# Substitutions in a minibinder against a DUF6673 protein

The target is a DUF6673 domain-containing protein from Lachnospiraceae.

Target sequence: MSQNDNERIWKINGLELELDLEDADIFEKVMKSFEQMDADANSLDKVGSMPGFIRGYCNVHYKFYDRVFGDGTGEKIFGGKKNTRICDEVYDNFLNFMQTAVKKANARRFEISNKYAPNREQRRGKKKNFKSYNGGKR

Starting binder: MSEEEIKKEVREFLKEMAKDLNPKTEFLVFLFFMKKFGYDMDKALEMAEEFVKYVKEGRLEEYLDKAIKEVLEFLKEKQ

Co-folded model of the target and the binder:
């Protein structure tokens, strides 16, 4: 991405898909989507034929991206192909992006927490004035 | 899930992730610990970063023992 804001944009197969993990609803949706993907994959019952298994496995991936990015996203990413290797390659790419996105969101959280902590030297100066302390407390 | 099943799950998963250490496996370890520590992002990131460090230092078995202990302690305190 041309502006160094790429930590919110996943680039795949010519698409640019925004995912902002500083948004609480998006973060929750992404985490729930991973949980649902696990559930969908675990419910894959070795469907009986190889083409049936392939379609079922790919459907788990299509549904995952549709949940995360919106209806039709899986179709845009995969172009209608039902190929388990391509699904795995795209998923690996997404996980690498997710690592970057999560690290950025965590760095932002830490930065915000530090911003709202009282300045230690200002607090020390206020305590030296002892206006907020009862002098006979000790 | 029994204590022994948790130990086996944690050990087997982390050994598999350690075979090919890269950003995606670090994220998968993070996601695993998100689930184990009740979606505590600080804890999960700490565990994943420590995993990478211990694996790179050749201390995987030491990390496994540590991670199992921490998961089991969290589950006990949650109850």
């Amino acid at each position: 991405m041309s502006q160094n804001d790429n930590e919110r944009i996943w680039k795949i197969n010519g698409l640019e898909l925004e995912l902002d993990l500083e948004d609480a609803d998006i973060f929750e949706k992404v985490m729930k989507s991973f949980e649902q993907m696990d559930a969908d994959a675990n419910s894959l019952d070795k469907v009986g034929s190889m083409p049936g298994f392939i379609r079922g496995y790919c459907n788990v991936h299509y549904k995952f991206y549709d949940r995360v990015f919106g209806d039709g996203t899986g179709e845009k990413i995969f172009g209608g192909k039902k190929n388990t290797r391509i699904c795995d390659e795209v998923y690996d790419n997404f996980l690498n992006f997710m690592q970057t996105a999560v690290k950025k969101a965590n760095a932002r959280r830490f930065e915000i927490s530090n911003k709202y902590a009282p300045n230690r030297e200002q607090r020390r100066g206020k305590k030296k004035n002892f206006k907020s302390y009862n002098g006979g407390k000790r | 899930m029994s204590e022994e099943e948790i130990k086996k799950e944690v050990r087997e998963f982390l050994k598999e992730m350690a075979k090919d250490l890269n950003p995606k496996t670090e994220f998968l370890v993070f996601l695993f610990f998100m689930k184990k520590f009740g979606y505590d992002m600080d804890k999960a990131l700490e565990m994943a970063e420590e995993f990478v460090k211990y694996v790179k230092e050749g201390r995987l078995e030491e990390y496994l023992d540590k991670a199992i202990k921490e998961v089991l302690e969290f589950l006990k305190e949650k109850q």

All structures and binding effects here come from computation, not experiment.

## Helices 2 and 3 and their surroundings

Step 1. What does p.Glu26Ile + p.Met41Phe + p.Asp42Tyr + p.Leu45Gln do to the starting binder?

Result: The modelled interaction gets much weaker, so the start remains the incumbent, the best design so far. Originally, Glu26 in helix 2 hydrogen-bonds to target Gln99. In helix 3, Met41 and Leu45 touch target Asn106, and Asp42 pairs with target Arg109. The variant cannot be placed reliably, perhaps because both acidic groups are gone.

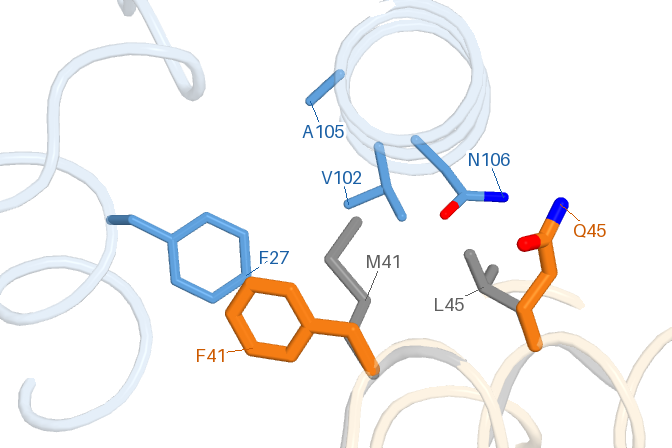
Overlay of p.Met41Phe + p.Leu45Gln near target Phe27, Val102, Ala105 and Asn106, with old side chains gray, new ones orange and target residues blue. The close-ups each come from a single predicted structure, whose polar contacts are dashed; the description keeps to bonds found in a majority of the models.

Step 2. How does p.Lys66Tyr compare?

Result: It is predicted to be neutral and is not kept. Neither side chain at this helix 4 position stays in contact with the target, which probably explains the indifference.

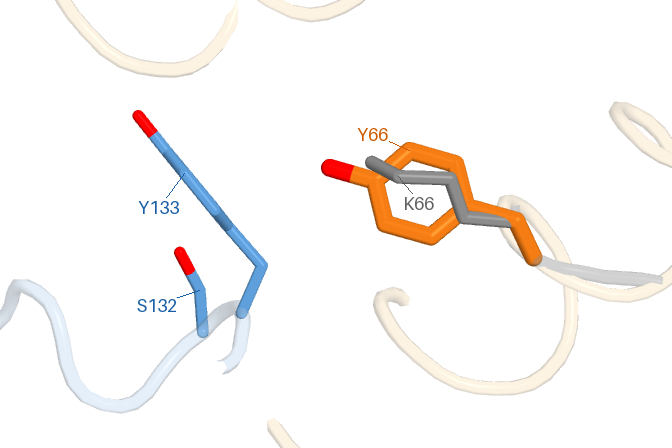
Overlay of p.Lys66Tyr, with target Ser132 and Tyr133.

Step 3. What follows from p.Lys24Ala + p.Phe27Ile + p.Lys35Met + p.Asp42Asn?

Result: Predicted affinity is far lower. In the incumbent, Lys24, Lys35 and Asp42 form salt bridges with target Asp92, Asp38 and Arg109, respectively. Binder Phe27, in helix 2, nestles among target Phe34, Leu95, Met98, Gln99 and Val102. Losing the charges or the ring could explain why no dependable complex emerges.

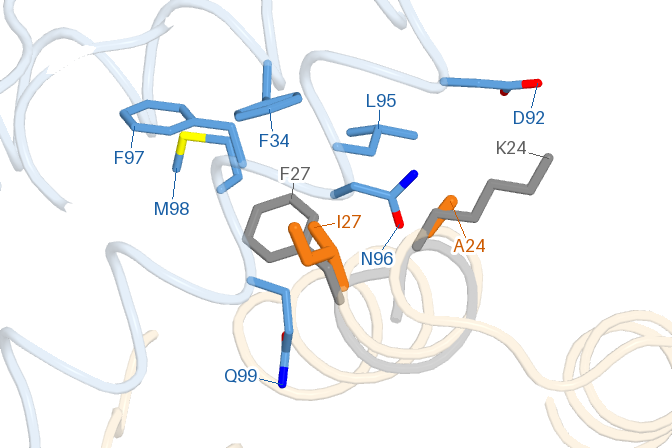
Overlay of p.Lys24Ala + p.Phe27Ile near target Phe34, Asp92, Leu95 and Met98.

Step 4. What about p.Leu31Ile + p.Tyr39Asn?

Result: This variant is expected to be a much weaker binder, and its placement is uncertain. The incumbent's Leu31, in helix 2, rests against target Phe34, while loop residue Tyr39 hydrogen-bonds to target Glu35. Isoleucine branches closer to the backbone and asparagine has less reach, so either contact might suffer.

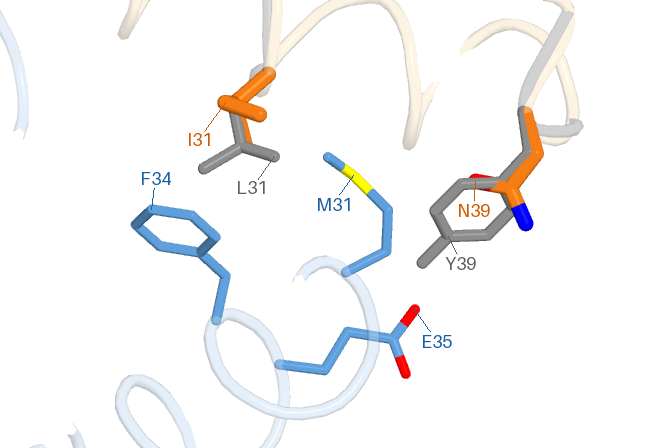
Overlay of p.Leu31Ile + p.Tyr39Asn beside target Met31, Phe34 and Glu35.

## The phenylalanines of helix 2 and their neighbours

Step 5. How does p.Glu26Gln + p.Phe27Thr + p.Lys35Asn + p.Asp42Trp fare?

Result: The set is predicted to be strongly deleterious. Threonine is probably too small to cover the hydrophobic patch under binder Phe27, and the charges that paired with target Asp38 and Arg109 disappear. With no trustworthy bound structure, these explanations remain inferences.

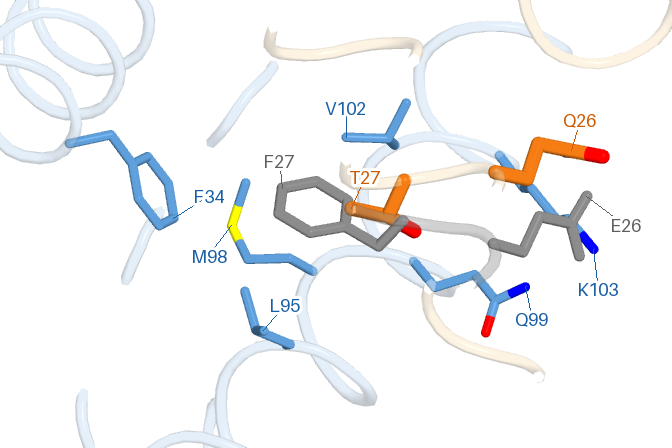
Binder p.Glu26Gln + p.Phe27Thr with target Phe34, Leu95, Met98, Gln99 and Val102.

Step 6. What is the effect of p.Phe30Asp + p.Leu45Glu?

Result: The modelled interaction gets far weaker, with no clear binding geometry. In the incumbent, Phe30 lies against target Val102 and Leu45 against target Asn106. Carboxylates are costly to shield from water, so they may suit these packing positions poorly.

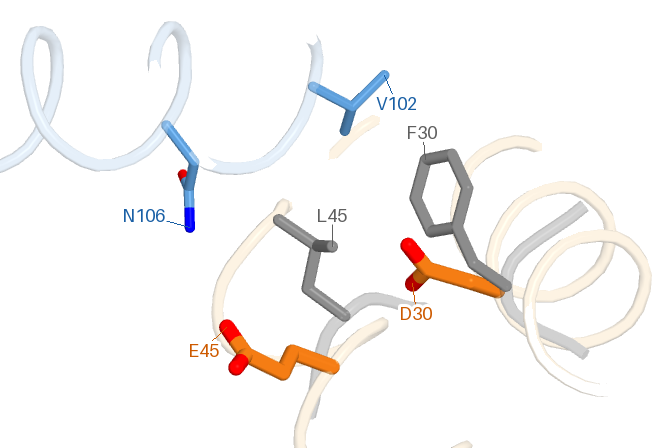
Binder p.Phe30Asp + p.Leu45Glu beside target Val102 and Asn106.

Step 7. And p.Phe30Met + p.Met41Leu?

Result: Predicted affinity is lower. The incumbent's Phe30 covers target Val102, and its Met41 reaches target Phe27, Ala105 and Asn106. Both replacements are hydrophobic, suggesting that shape matters too, although their own contacts cannot be established.

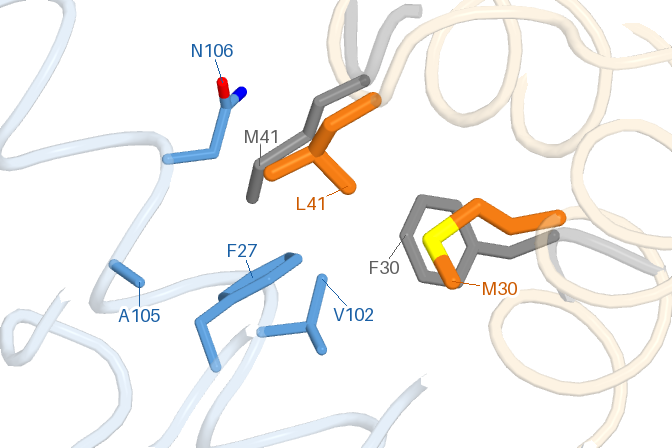
Overlay of p.Phe30Met + p.Met41Leu near target Phe27, Val102, Ala105 and Asn106.

Step 8. What does p.Phe27Trp do alone?

Result: It is predicted to be deleterious, and the binder's position becomes uncertain. Phenylalanine fits the patch around target Phe34, Leu95 and Met98, where tryptophan's larger ring system may be hard to accommodate. Being aromatic is apparently not enough.

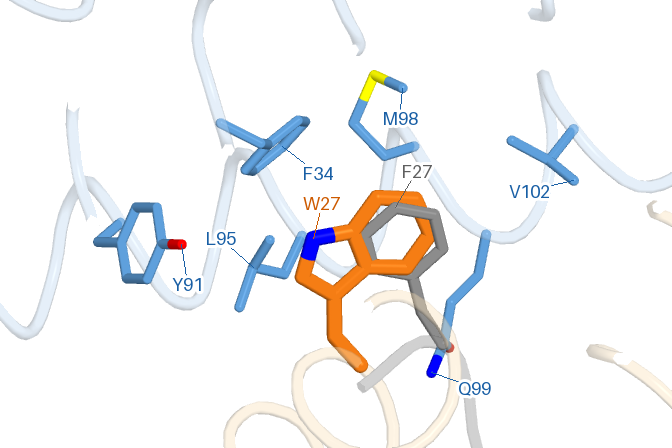
Binder p.Phe27Trp among target Phe34, Tyr91, Leu95, Met98 and Val102.

Step 9. Where does p.Glu26Phe + p.Leu28Phe lead?

Result: A weaker binder is expected, with no convincing docked arrangement. Phenylalanine cannot reproduce the hydrogen bond from binder Glu26 to target Gln99. Nearby in helix 2, a rigid ring may also fit target Leu95 less well than binder Leu28 does.

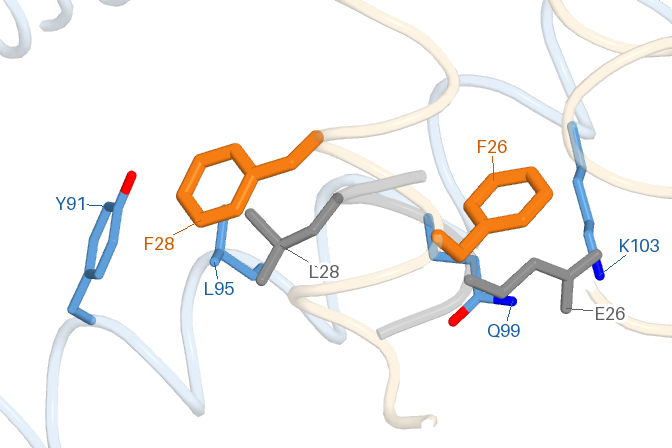
Binder p.Glu26Phe + p.Leu28Phe with target Tyr91, Leu95, Gln99 and Lys103.

Step 10. What happens with p.Lys35Leu + p.Met41Leu?

Result: Predicted affinity is much lower. Leucine cannot keep the salt bridge from binder Lys35 to target Asp38, and at position 41 it lacks methionine's reach toward target Phe27. The new contacts are unresolved, and neither substitution is tested alone.

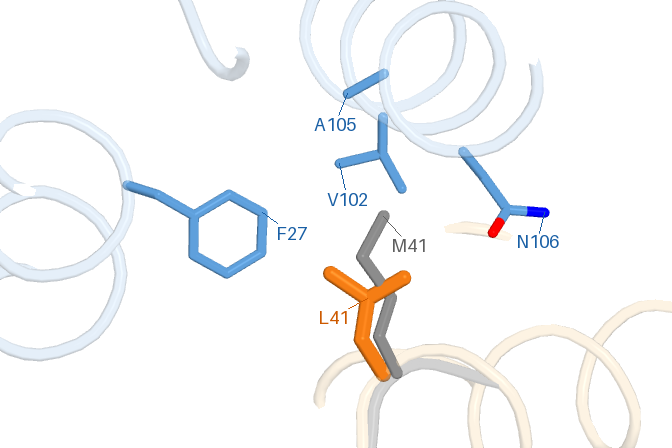
Overlay of p.Met41Leu near target Phe27, Val102, Ala105 and Asn106.

Step 11. How about p.Leu31Met + p.Tyr39Leu?

Result: The modelled interaction gets weaker, leaving the start as the incumbent. The binder's loop loses the hydroxyl that bonded to target Glu35, and flexible methionine may settle on target Phe34 less readily than leucine. The complex is too uncertain to confirm either idea.

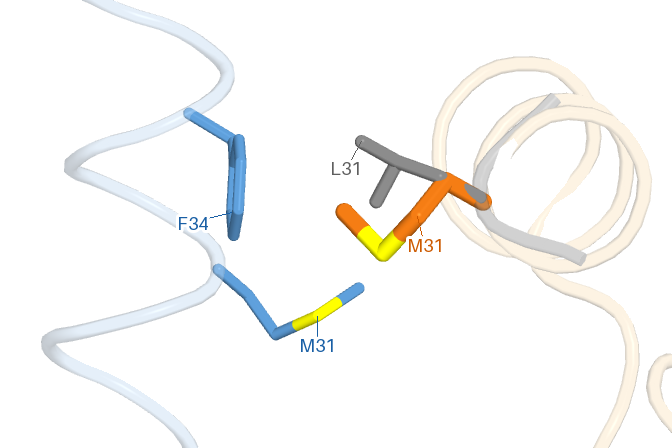
Binder p.Leu31Met beside target Met31 and Phe34.

## The face of helix 3

Step 12. What comes of p.Leu45Phe + p.Ala48Glu?

Result: Predicted affinity is higher, and this variant becomes the incumbent. Where Leu45 touched only target Asn106, Phe45 also reaches target Val102. Glu48 just grazes target Gln99, whereas Ala48 had no lasting contact. The ring's broader hydrophobic packing is a plausible cause, but the pair's effects are not separated.

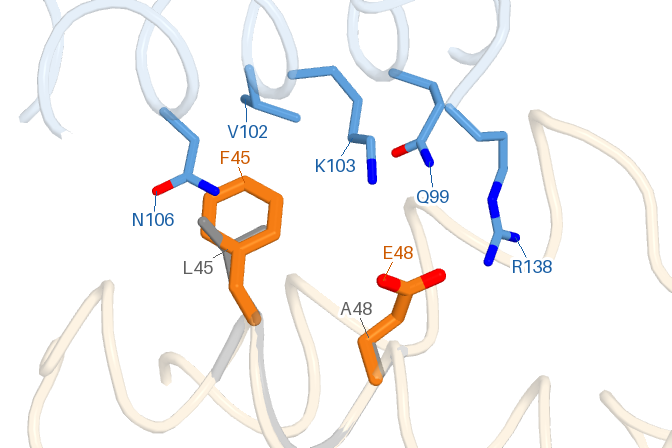
Overlay of p.Leu45Phe + p.Ala48Glu near target Gln99, Val102, Lys103 and Asn106.

Step 13. How does p.Glu48Trp affect this incumbent?

Result: The substitution is predicted to be deleterious, so Glu48 stays. Tryptophan trades the glancing contact with target Gln99 for packing against target Lys103, and the binder shifts. Its bulk may disturb the fit, or an acid may be better suited near that lysine.

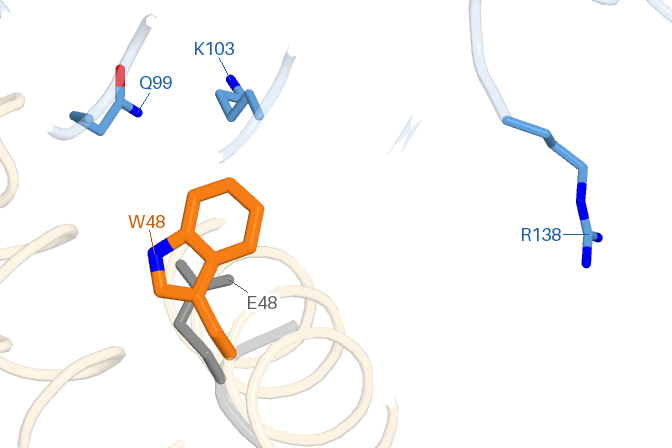
Binder p.Glu48Trp with target Gln99, Lys103 and Arg138.

Step 14. What about p.Met41Tyr?

Result: The modelled interaction gets stronger, and Tyr41 is carried forward. Methionine touched target Phe27 and Asn106; tyrosine lies against target Phe27 and Met31, aromatic and sulfur-bearing partners that plausibly suit its ring.

The binder also moves. Its Phe30 switches from target Val102 to target Met31, and its Glu26 gains packing against target Gln99. Binder Leu31 loses contact with target Met31, as does binder Met34 with target Phe27. The gain may therefore reflect the whole rearrangement.

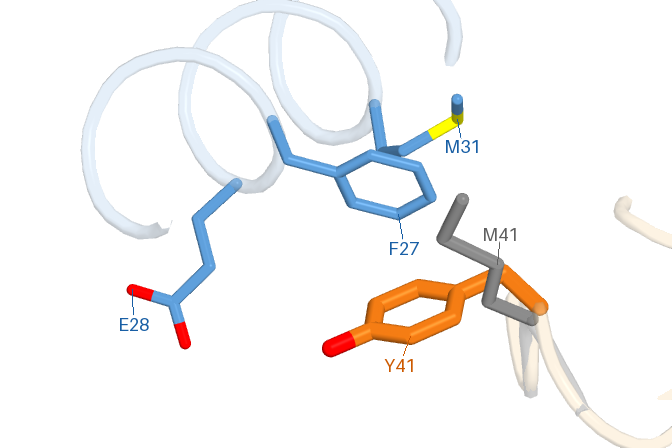
Overlay of p.Met41Tyr beside target Phe27, Glu28 and Met31.

## The loop and helix 2

Step 15. What does p.Phe27Val + p.Tyr39Arg bring?

Result: The variant is expected to be a far weaker binder and is dropped. The incumbent's Tyr39 now leans on target Glu35 and hydrogen-bonds to target Asp38. Arginine could in principle suit those acids, so suspicion falls on valine underfilling the patch around target Leu95 and Met98. No reliable structure settles the matter.

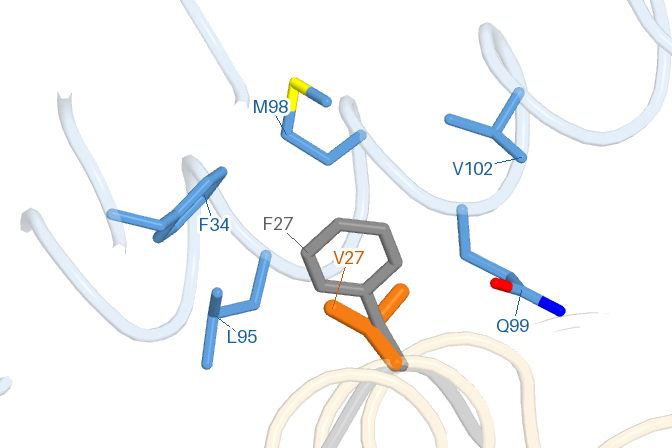
Overlay of p.Phe27Val among target Phe34, Leu95, Met98, Gln99 and Val102.

Step 16. How does p.Met17Lys + p.Thr25Asn + p.Tyr39Lys + p.Lys66Tyr compare?

Result: The combination is predicted to be beneficial, and all of it joins the incumbent. Lys39 replaces tyrosine's contacts with a salt bridge to target Glu35, while the binder shifts and its Tyr41 leaves target Met31. Positions 17, 25 and 66, in helices 1, 2 and 4, make no persistent target contact before or after. The new charge pair is an attractive explanation, though indirect effects of the other substitutions remain possible.

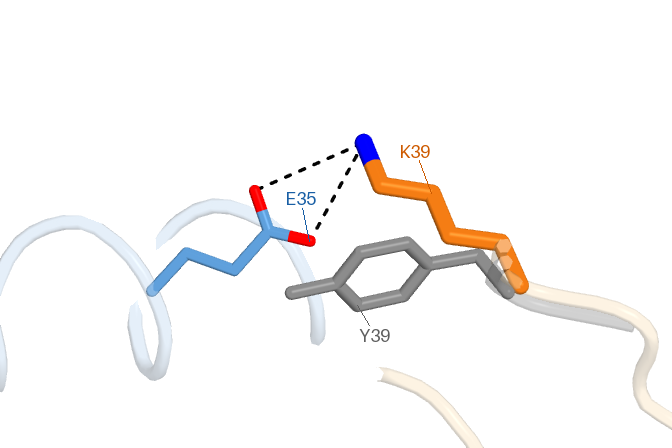
Overlay of p.Tyr39Lys beside target Glu35.

Step 17. What happens with p.Met34Ala + p.Asp65Glu?

Result: Predicted affinity is higher, and both substitutions are kept. Met34 in helix 2 rested on target Met31, whereas alanine makes no steady contact; position 65 in helix 4 stays out of the interface. The binder shifts, and its Tyr41 regains target Met31. Trimming the methionine may make room for that ring, but the contacts do not establish the cause.

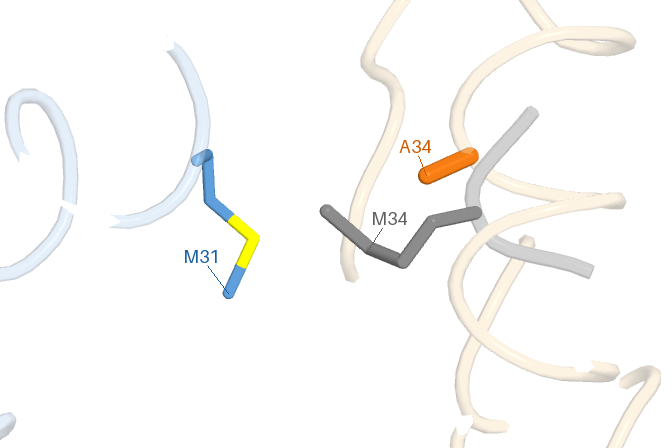
Binder p.Met34Ala beside target Met31.

## The whole interface

The design from step 17 is the best overall and is expected to be a much stronger binder than the start. It carries p.Met17Lys + p.Thr25Asn + p.Met34Ala + p.Tyr39Lys + p.Met41Tyr + p.Leu45Phe + p.Ala48Glu + p.Asp65Glu + p.Lys66Tyr.

Final binder: MSEEEIKKEVREFLKEKAKDLNPKNEFLVFLFFAKKFGKDYDKAFEMEEEFVKYVKEGRLEEYLEYAIKEVLEFLKEKQ

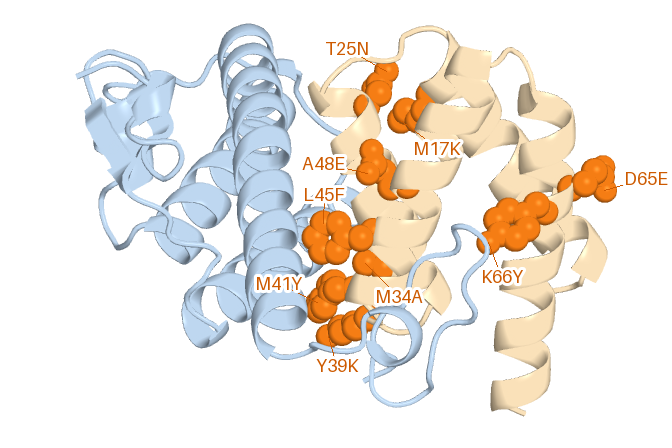
The final complex, with the target pale blue, the binder pale orange and side chains that differ from the start as orange spheres.

What does this target want from a binder?

The predictions favor a hydrophobic centre on helix 2, with binder Phe27 among target Phe34, Leu95, Met98 and Val102, flanked by binder Leu28, Phe30 and Leu31. They also favor rings on helix 3: Tyr41 against target Phe27 and Met31, and Phe45 against target Val102 and Asn106. Of the retained substitutions, only Tyr41 shows a predicted benefit on its own.

Around this centre, the favored design pairs binder Lys24 with target Asp92, Lys39 with target Glu35 and Asp42 with target Arg109, while binder Glu26 hydrogen-bonds to target Gln99. A small side chain at binder position 34 appears compatible with Tyr41.

The predictions argue against tryptophan at binder positions 27 and 48. Less directly, because the evidence comes from combined substitutions, they also discourage shrinking binder Phe27, placing acids at positions 30 and 45, and removing the charges around the hydrophobic centre.